# Editing a minibinder against a bacterial four helix bundle protein

The binder covers a largely helical surface of its target, a bacterial four helix bundle protein, where a hydrophobic patch lies between a run of acidic side chains and a basic edge.

Target sequence: MNKNEENDKNNLNKERDLKKRTKAFAIRIIRLVQHLNEKGPISAKIIANRQLLRSGTAVVANYRAACRCKSRKDFISKMGTEVEECDETQLWLELLIDSGLVKLQLIHDLLKESGELTAIMTKSKGSAIKNQSKNKDAG

Starting binder, 64 residues: SDEERERFARLLVRLIFRRLRSKNMSNSEMRRRMRRMLSGLSDDPDFQSEFSEEIDELFDAYDD

Structure prediction before any mutation:
């Protein structure tokens, strides 16, 4: 396998892994929302039902949409949206802790994962932007 | 209660602002992000107006 074929295979593996990872993240968000509806204070239920569920599940939906894009320009645009949803999901988890509505031990691992996904998607968008500039001039 | 909701809304506005300010983001994009996040928490027009006023006050104080 030459270097170009190995890079393409590695990129496809990364996409498959991130599709699985974002799906697992969305399921963990859904389970947290169910838990908060069952046992949380009213303000935590409002955040969970009206914002956290939407933003957390949008992470997987938007990533899969980005993977289906036919152009790099569209991919960059959809990854911008994806980064925003990852960051917003992380922010809602942080606000639940900082406002005292949820104990850290309940969501510590999920909060950490949201930060890691935000960083991963930010890097993916940045790499796509860099490659767009290089390929724009390619002849 | 209304007083508790108002205090919580003010806390959320300030916490979101602090996080977004730490990013390299224009004030107009920060406003857009905050309005999107906060508008979804309630359909009540009085809450929407209160969030909007708190956001505007925060940015006016920051930009003065």
């Amino acid at each position: 396998m030459n270097k170009n074929e190995e890079n393409d295979k590695n990129n496809l593996n990364k996409e498959r892994d991130l599709k699985k990872r974002t799906k697992a993240f969305a399921i963990r968000i859904i389970r947290l929302v169910q838990h908060l509806n069952e046992k949380g204070p009213i303000s935590a239920k409002i955040i969970a039902n009206r914002q956290l569920l939407r933003s957390g599940t949008a992470v997987v939906a938007n990533y899969r949409a980005a993977c289906r894009c036919k152009s790099r320009k569209d991919f960059i645009s959809k990854m911008g949206t994806e980064v925003e949803e990852c960051d917003e999901t992380q922010l809602w988890l942080e606000l639940l802790i900082d406002s005292g509505l949820v104990k850290l031990q309940l969501i510590h691992d999920l909060l950490k994962e949201s930060g890691e996904l935000t960083a991963i998607m930010t890097k993916s968008k940045g790499s796509a932007i860099k490659n767009q500039s290089k390929n724009k001039d390619a002849g | 209660s209304d007083e508790e909701r108002e205090r919580f809304a003010r806390l959320l506005v300030r916490l979101i602002f602090r996080r977004l300010r730490s990013k390299n983001m224009s004030n107009s994009e920060m406003r857009r992000r905050m309005r999107r996040m906060l508008s979804g928490l309630s359909d009540d027009p009085d809450f929407q107006s209160e969030f909007s006023e708190e956001i505007d006050e925060l940015f006016d104080a920051y930009d003065d």

All structures and outcomes here are model predictions, so experiments might show different effects on binding.

Target residues are identified as such throughout, and all others belong to the binder. The target's hydrophobic patch includes I47, L91, W92 and L95, its acidic run includes E84, E85, D87, E88, E94 and D98, and its basic edge holds R50 and R54. Binder helices 1 and 2 lie across this surface. Each round edits the best design so far, called the reference.

## Round 1: R5L, R19K and R36K

In helix 1, R5 has no stable partner, while R19 forms salt bridges with target D87 and E94 and contacts target Q90 and L91. In helix 2, R36 pairs with target E84, E85 and E88.

The variant ranks better and becomes the reference. L5 grazes target I46, K19 pairs with target E94 and D98, and K36 keeps the arginine's salt bridges. Added hydrophobic contact or better charge placement may help, but the edits cannot be credited separately.

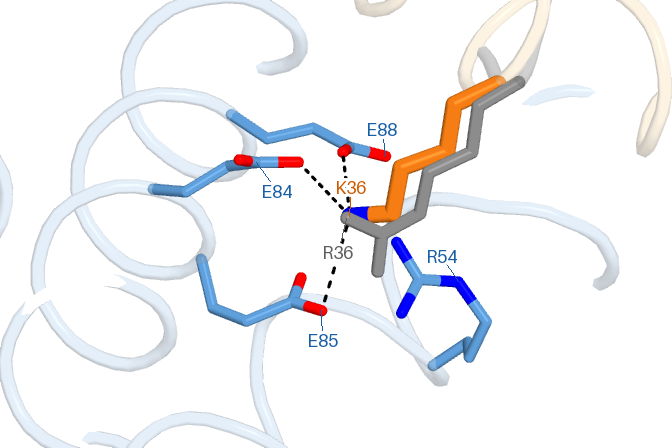
R36K beside target R54, E84, E85 and E88, with the old side chain gray, the new one orange and target residues blue. Only one of the repeated predictions is pictured each time, with dashes for its possible hydrogen bonds; some don't hold up in repeat predictions, and the text doesn't count them.

## Round 2: K36D

K36 sits among target E84, E85 and E88, close to the like charge of target R54. With aspartate here, the design ranks far worse. The salt bridges vanish and D36 lies near target E84, suggesting that repulsion has replaced attraction.

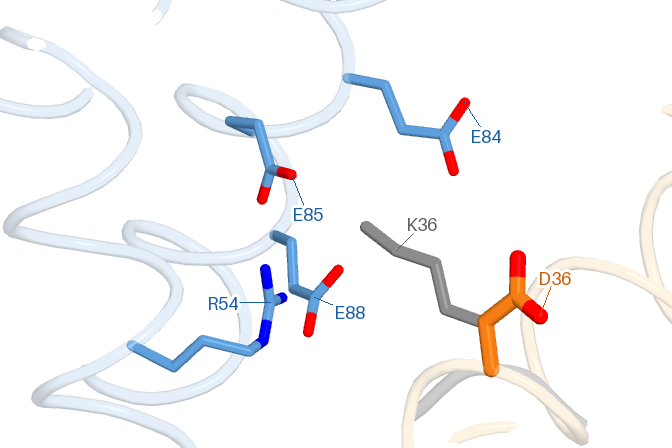
K36D with target R54, E84, E85 and E88.

## Round 3: R33E

R33, in helix 2, rests against target E84 and pairs with target D87. The charge reversal ranks far worse. The binder can no longer be placed reliably, plausibly because a carboxylate now faces an acidic surface.

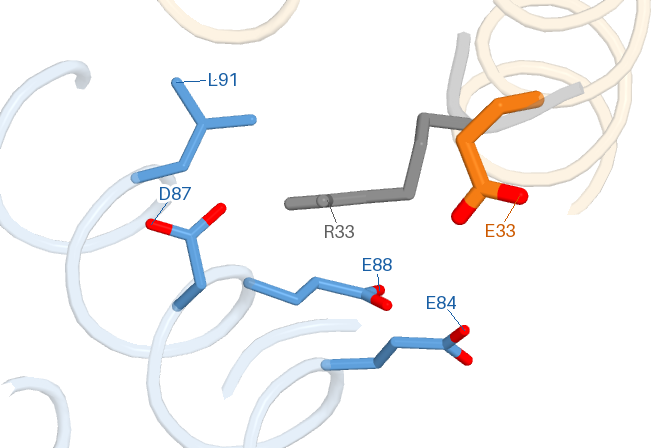
R33E with target E84, D87, E88 and L91.

## Round 4: M37L and L41E

These helix 2 residues flank target W92. M37 also lies against target E88 and L91, and L41 against target I47 and Q51.

Together the edits rank far worse, and the binding geometry becomes uncertain. Burying a charge at position 41 is a likely cost, though M37L may contribute.

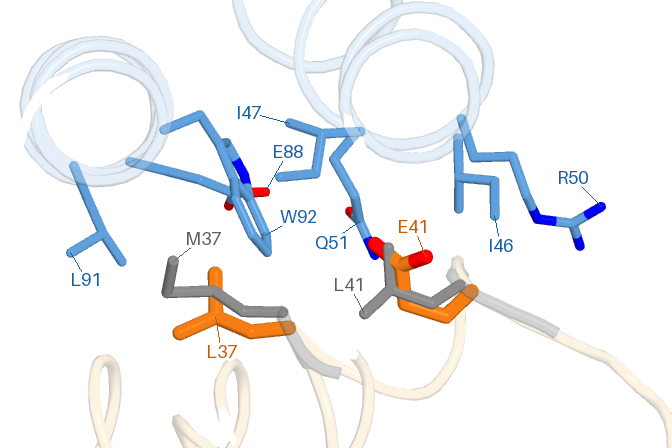
M37L and L41E with target I47, Q51, E88, L91 and W92.

## Round 5: R33Q and L41E

R33 supplies a salt bridge to target D87, while L41 covers target I47, Q51 and W92. This pair ranks far worse, yielding no dependable model of the complex. Lost charge pairing, an acid in the hydrophobic patch, or both could be responsible.

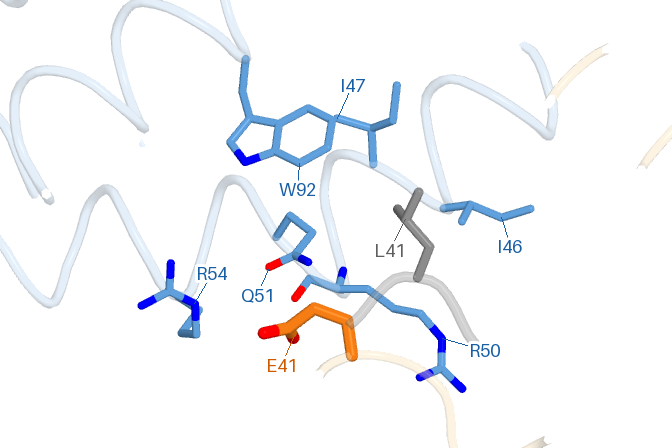
L41E, with the variant laid onto the earlier design's pose, near target I47, R50, Q51 and W92.

## Round 6: M37F

M37 fits against target E88, L91 and W92 and makes a backbone hydrogen bond to target Q51. Phenylalanine ranks far worse.

F37 keeps those partners, but its neighbours shift: I16 trades target L95 for W92, L20 leaves target L91, and L41 leaves target Q51. The rigid ring probably disturbs a fit that flexible methionine allows.

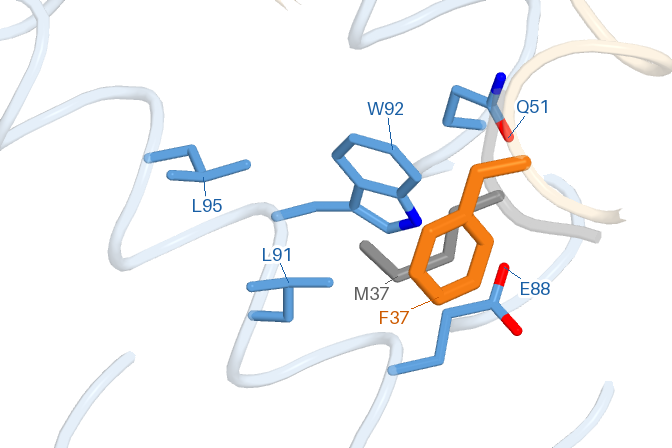
M37F with target Q51, E88, L91, W92 and L95.

## Round 7: R33Q

R33, which contacts target E84 and D87, is now the only residue changed. The result ranks far worse. Q33 only brushes target E88, and the salt bridge is gone. Since both neutral and acidic replacements fare badly, this position appears to need a positive charge, perhaps along with arginine's reach.

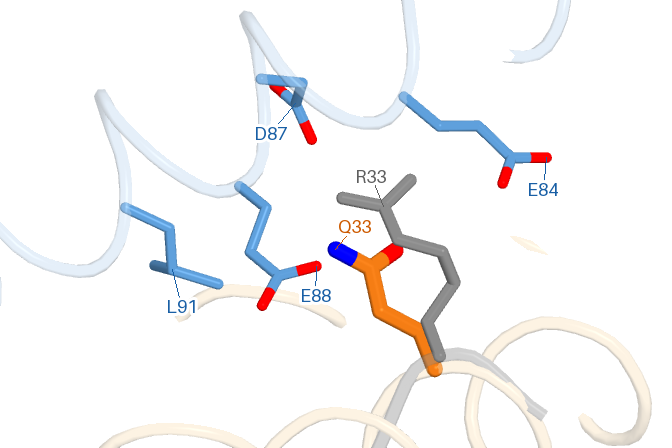
R33Q with target E84, D87, E88 and L91.

## Round 8: F8S, K19R and E29N

F8, in helix 1, nestles against target S43, I47 and L101. K19 pairs with target E94 and D98, and E29, in helix 2, lies near the like charge of target E84.

The combination ranks worse. R19 preserves the salt bridges, while S8 and N29 make no lasting contact. Loss of the aromatic packing is the likeliest cause, although it is not tested alone.

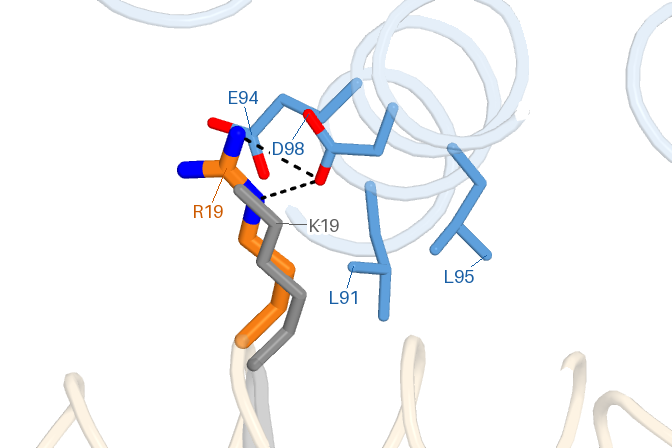
K19R with target L91, E94, L95 and D98.

## Round 9: K36E, L38Q and G40S

Along helix 2, K36 engages target E84, E85 and E88, L38 skims target Q51, and G40 lightly meets target R50 and Q51.

The edited binder ranks far worse and finds no well-defined position on the target. An acid at position 36 could account for this, as in round 2, but the other edits may add to the loss.

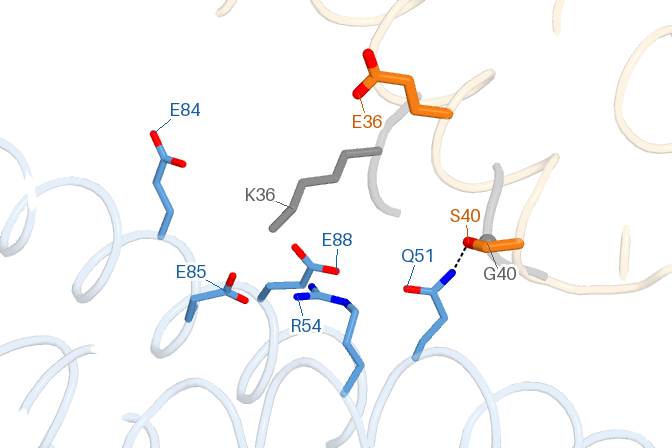
K36E and G40S with target Q51, R54, E84, E85 and E88.

## Round 10: S49R

S49 lies in helix 3 and has no persistent contact with the target. The design ranks about the same with arginine, and the reference is retained. R49 also finds no partner, suggesting that extra positive charge does little away from the target's acids.

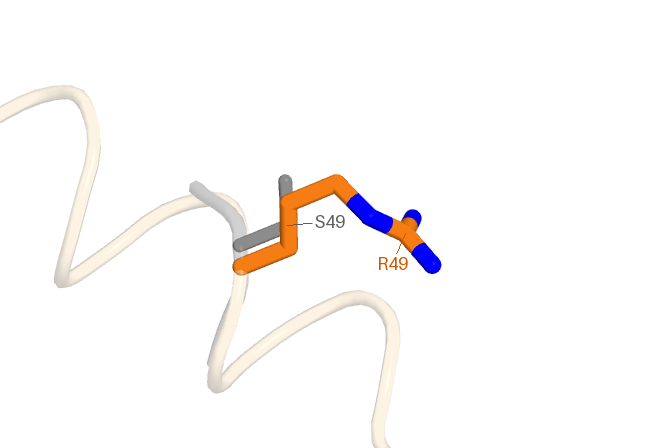
S49R, with no target residue close enough to be drawn.

## Round 11: K19Q, K23Q and D43T

Each original residue takes part in salt bridges: K19 with target E94 and D98, K23 in helix 1 with target D87, and the loop residue D43 with target R50.

Neutralizing them ranks worse. Q19 and Q23 hydrogen bond to target E94 and D87, respectively. T43 hardly reaches target R50, which also loses its hydrogen bond to the backbone of binder L41. Neutral polar contacts seem an incomplete substitute for these charge pairs.

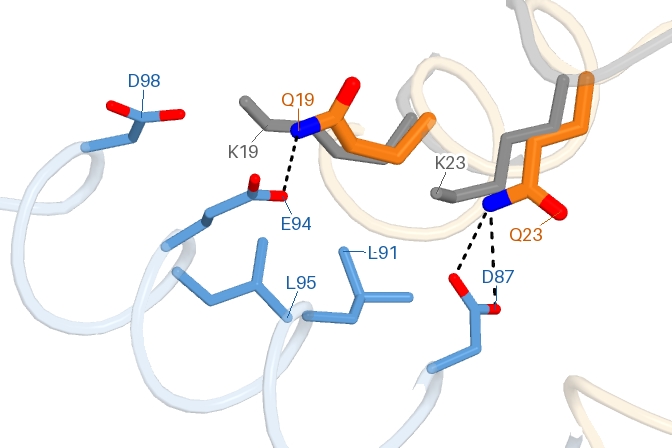
K19Q and K23Q with target D87, L91, E94, L95 and D98.

## Round 12: F8A, L15K and K36E

F8 covers target S43, I47 and L101, L15 in helix 1 lies on target L95 and S99, and K36 pairs with the target's glutamate cluster.

This variant ranks far worse, with no trustworthy bound arrangement. Each edit has a plausible cost: removing a ring, putting charge on a hydrophobic surface, or setting acid against acid.

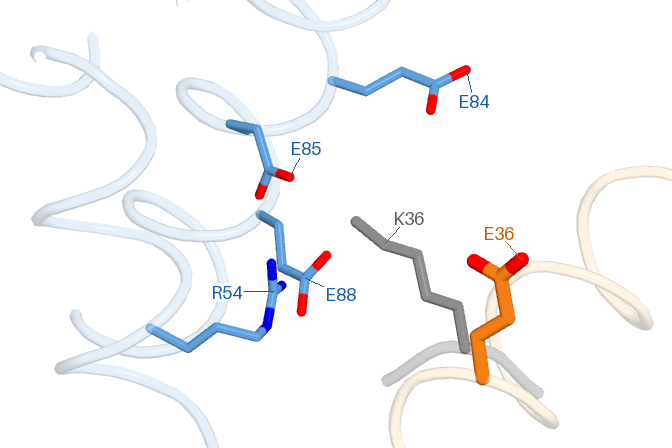
K36E with target R54, E84, E85 and E88.

## Round 13: I16L and K23R

In helix 1, I16 touches target L95, while K23 lies along target L91 and pairs with target D87. The new design ranks better, and both edits are carried forward.

L16 meets target L91 as well as L95, and R23 adds a salt bridge to target E94. Nearby, L11 gains contact with target S99 and L15 with target D98. Arginine's broader reach and leucine's different branching may both improve the fit.

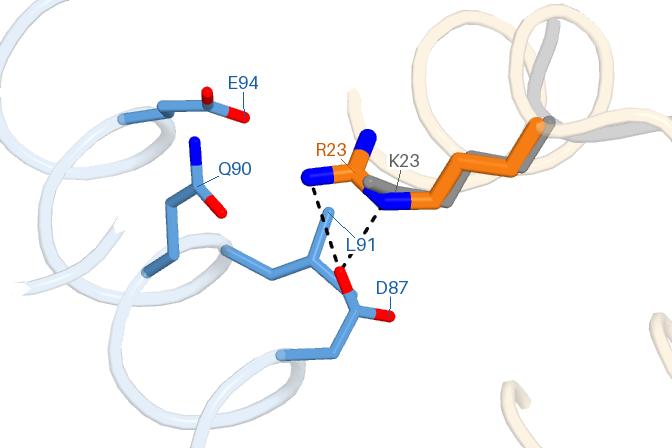
K23R with target D87, Q90, L91 and E94.

## Round 14: L20K and R23M

L20 and R23 both rest on target L91, and R23 also spans target D87 and E94. Replacing them ranks far worse.

K20 has no stable contact, and M23 touches target D87 without a salt bridge. L12 and L15 lose packing, while E4, R7 and F8 gain contacts. Helix 1 appears to shift when its hydrophobic and ionic hold at this end is removed.

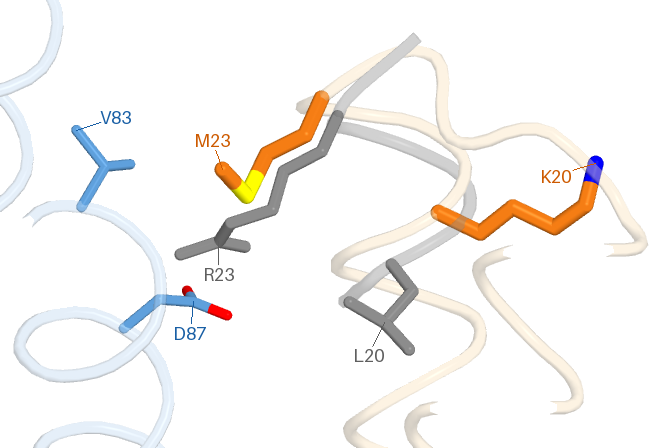
R23M and L20K, with the old binder laid onto the new pose, near target V83 and D87.

## Round 15: S42T

The loop residue S42 makes only glancing contact with target R50. Threonine leaves the ranking essentially unchanged and is not kept. T42 is just as peripheral, so its extra methyl group probably has little to engage. Elsewhere, K19 loses its salt bridge to target E94 without evident cost.

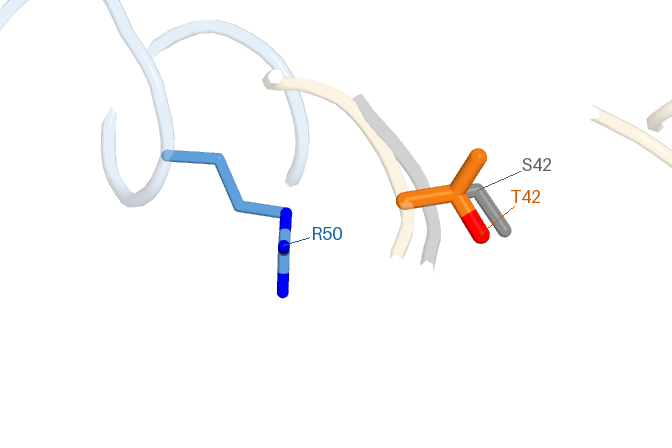
S42T with target R50.

## Round 16: A9Y

A9, in helix 1, has no regular partner on the target. The tyrosine variant ranks better and takes over as the reference. Y9 just reaches target I46 and may extend coverage of the hydrophobic patch, but so light a contact does not clearly explain the gain.

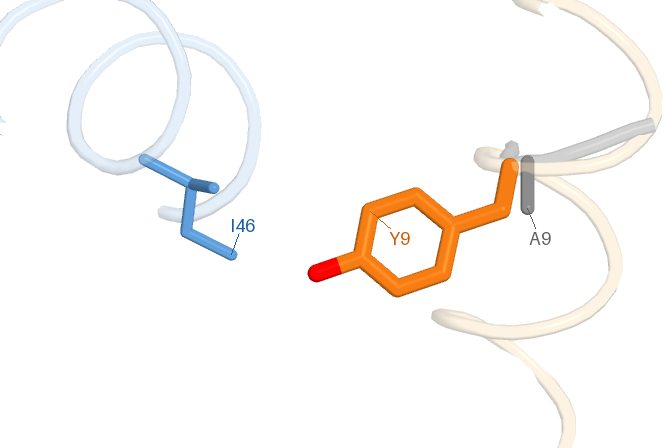
A9Y with target I46.

## Round 17: L12V

L12, in helix 1, sits against target I47. Valine ranks about level with it, so leucine stays. V12 instead grazes target W92 and L95, while L5 loses target I46 and L20 loses target L91. The contacts do not explain why these losses are tolerated.

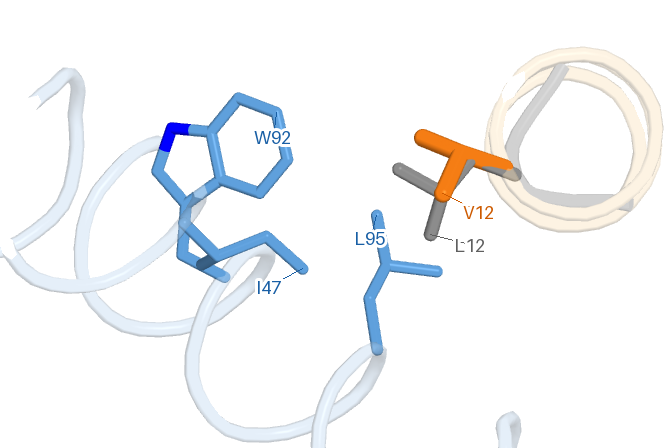
L12V with target I47, W92 and L95.

## Round 18: K36R and L58I

K36 pairs with target E84, E85 and E88, whereas L58, in helix 3, lies outside the interface. The ranking hardly moves, and the reference stands.

R36 makes the same salt bridges, I58 remains unengaged, and L12 gains contact with target L95. Positive charge seems to matter more at position 36 than which residue supplies it.

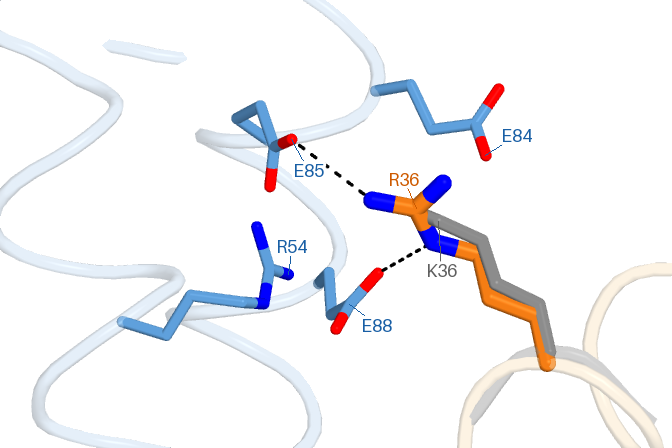
K36R with target R54, E84, E85 and E88.

## Round 19: L5A, M37L and L41V

L5 rests on target I46, M37 on target E88, L91 and W92, and L41 on target I47, Q51 and W92. The variant ranks far worse.

A5 loses its contact, L37 no longer reaches target L91, and V41 gives up target I47 and W92. The backbone hydrogen bonds persist, but L12, K19 and R33 also lose contacts. Shorter side chains probably underfill the interface even though they remain hydrophobic, and the individual effects are unresolved.

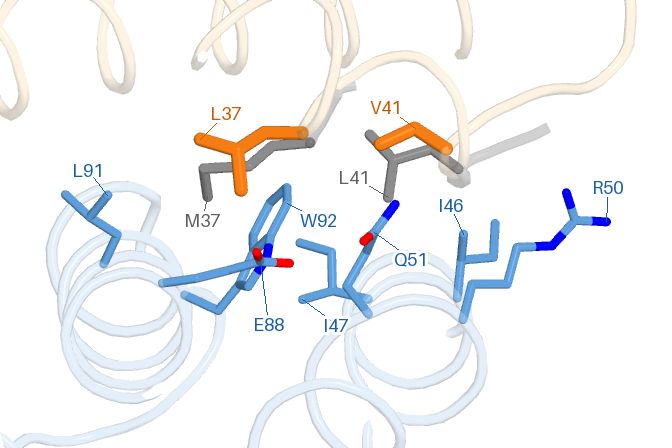
M37L and L41V with target I47, Q51, E88, L91 and W92.

## The design with R5L, A9Y, I16L, R19K, K23R and R36K

The best design overall comes from round 16 and includes the edits of rounds 1 and 13. It ranks far better than the start, and its interface is predicted with confidence.

Final sequence: SDEELERFYRLLVRLLFRKLRSRNMSNSEMRRRMRKMLSGLSDDPDFQSEFSEEIDELFDAYDD

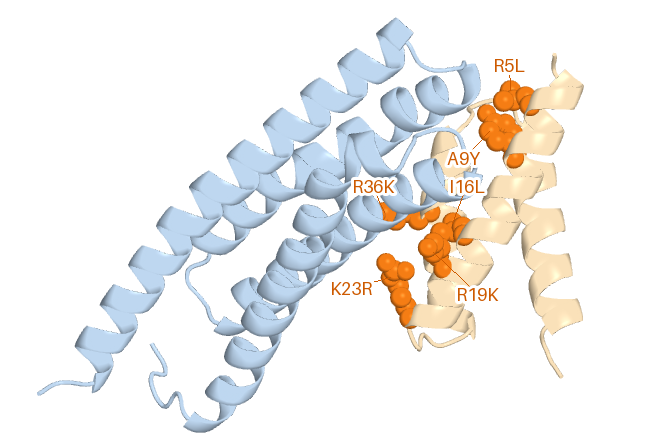
The whole final complex, with the target pale blue, the binder pale orange and side chains that differ from the start as orange spheres.

## What this target wants from a binder

The predictions favor positive side chains facing the target's acidic run. The clearest cases are arginine at position 33, against target D87, and lysine or arginine at 36, against target E84, E85 and E88. K19 and R23 continue this pairing across target D87, E94 and D98, while R32 meets target E84 and the acidic D43 complements target R50.

Over the hydrophobic patch, they favor nonpolar side chains of matching length and shape: flexible methionine at 37 and leucine at 41 around target W92, phenylalanine at 8 on target I47, and leucines at 15, 16 and 20 along the target helix running from L91 to S99. Much of this evidence comes from combined edits. Tyrosine at 9 helps on its own, and position 12 accepts valine.

The changes to avoid, by these predictions, are acids at 33 or 36, glutamine at 33 and phenylalanine at 37. Combinations that put charge at 15, 20 or 41, shrink 8 or 41, or neutralize the outer salt bridges are also disfavored. The edits tried at 42 and in helix 3 make little difference to predicted binding.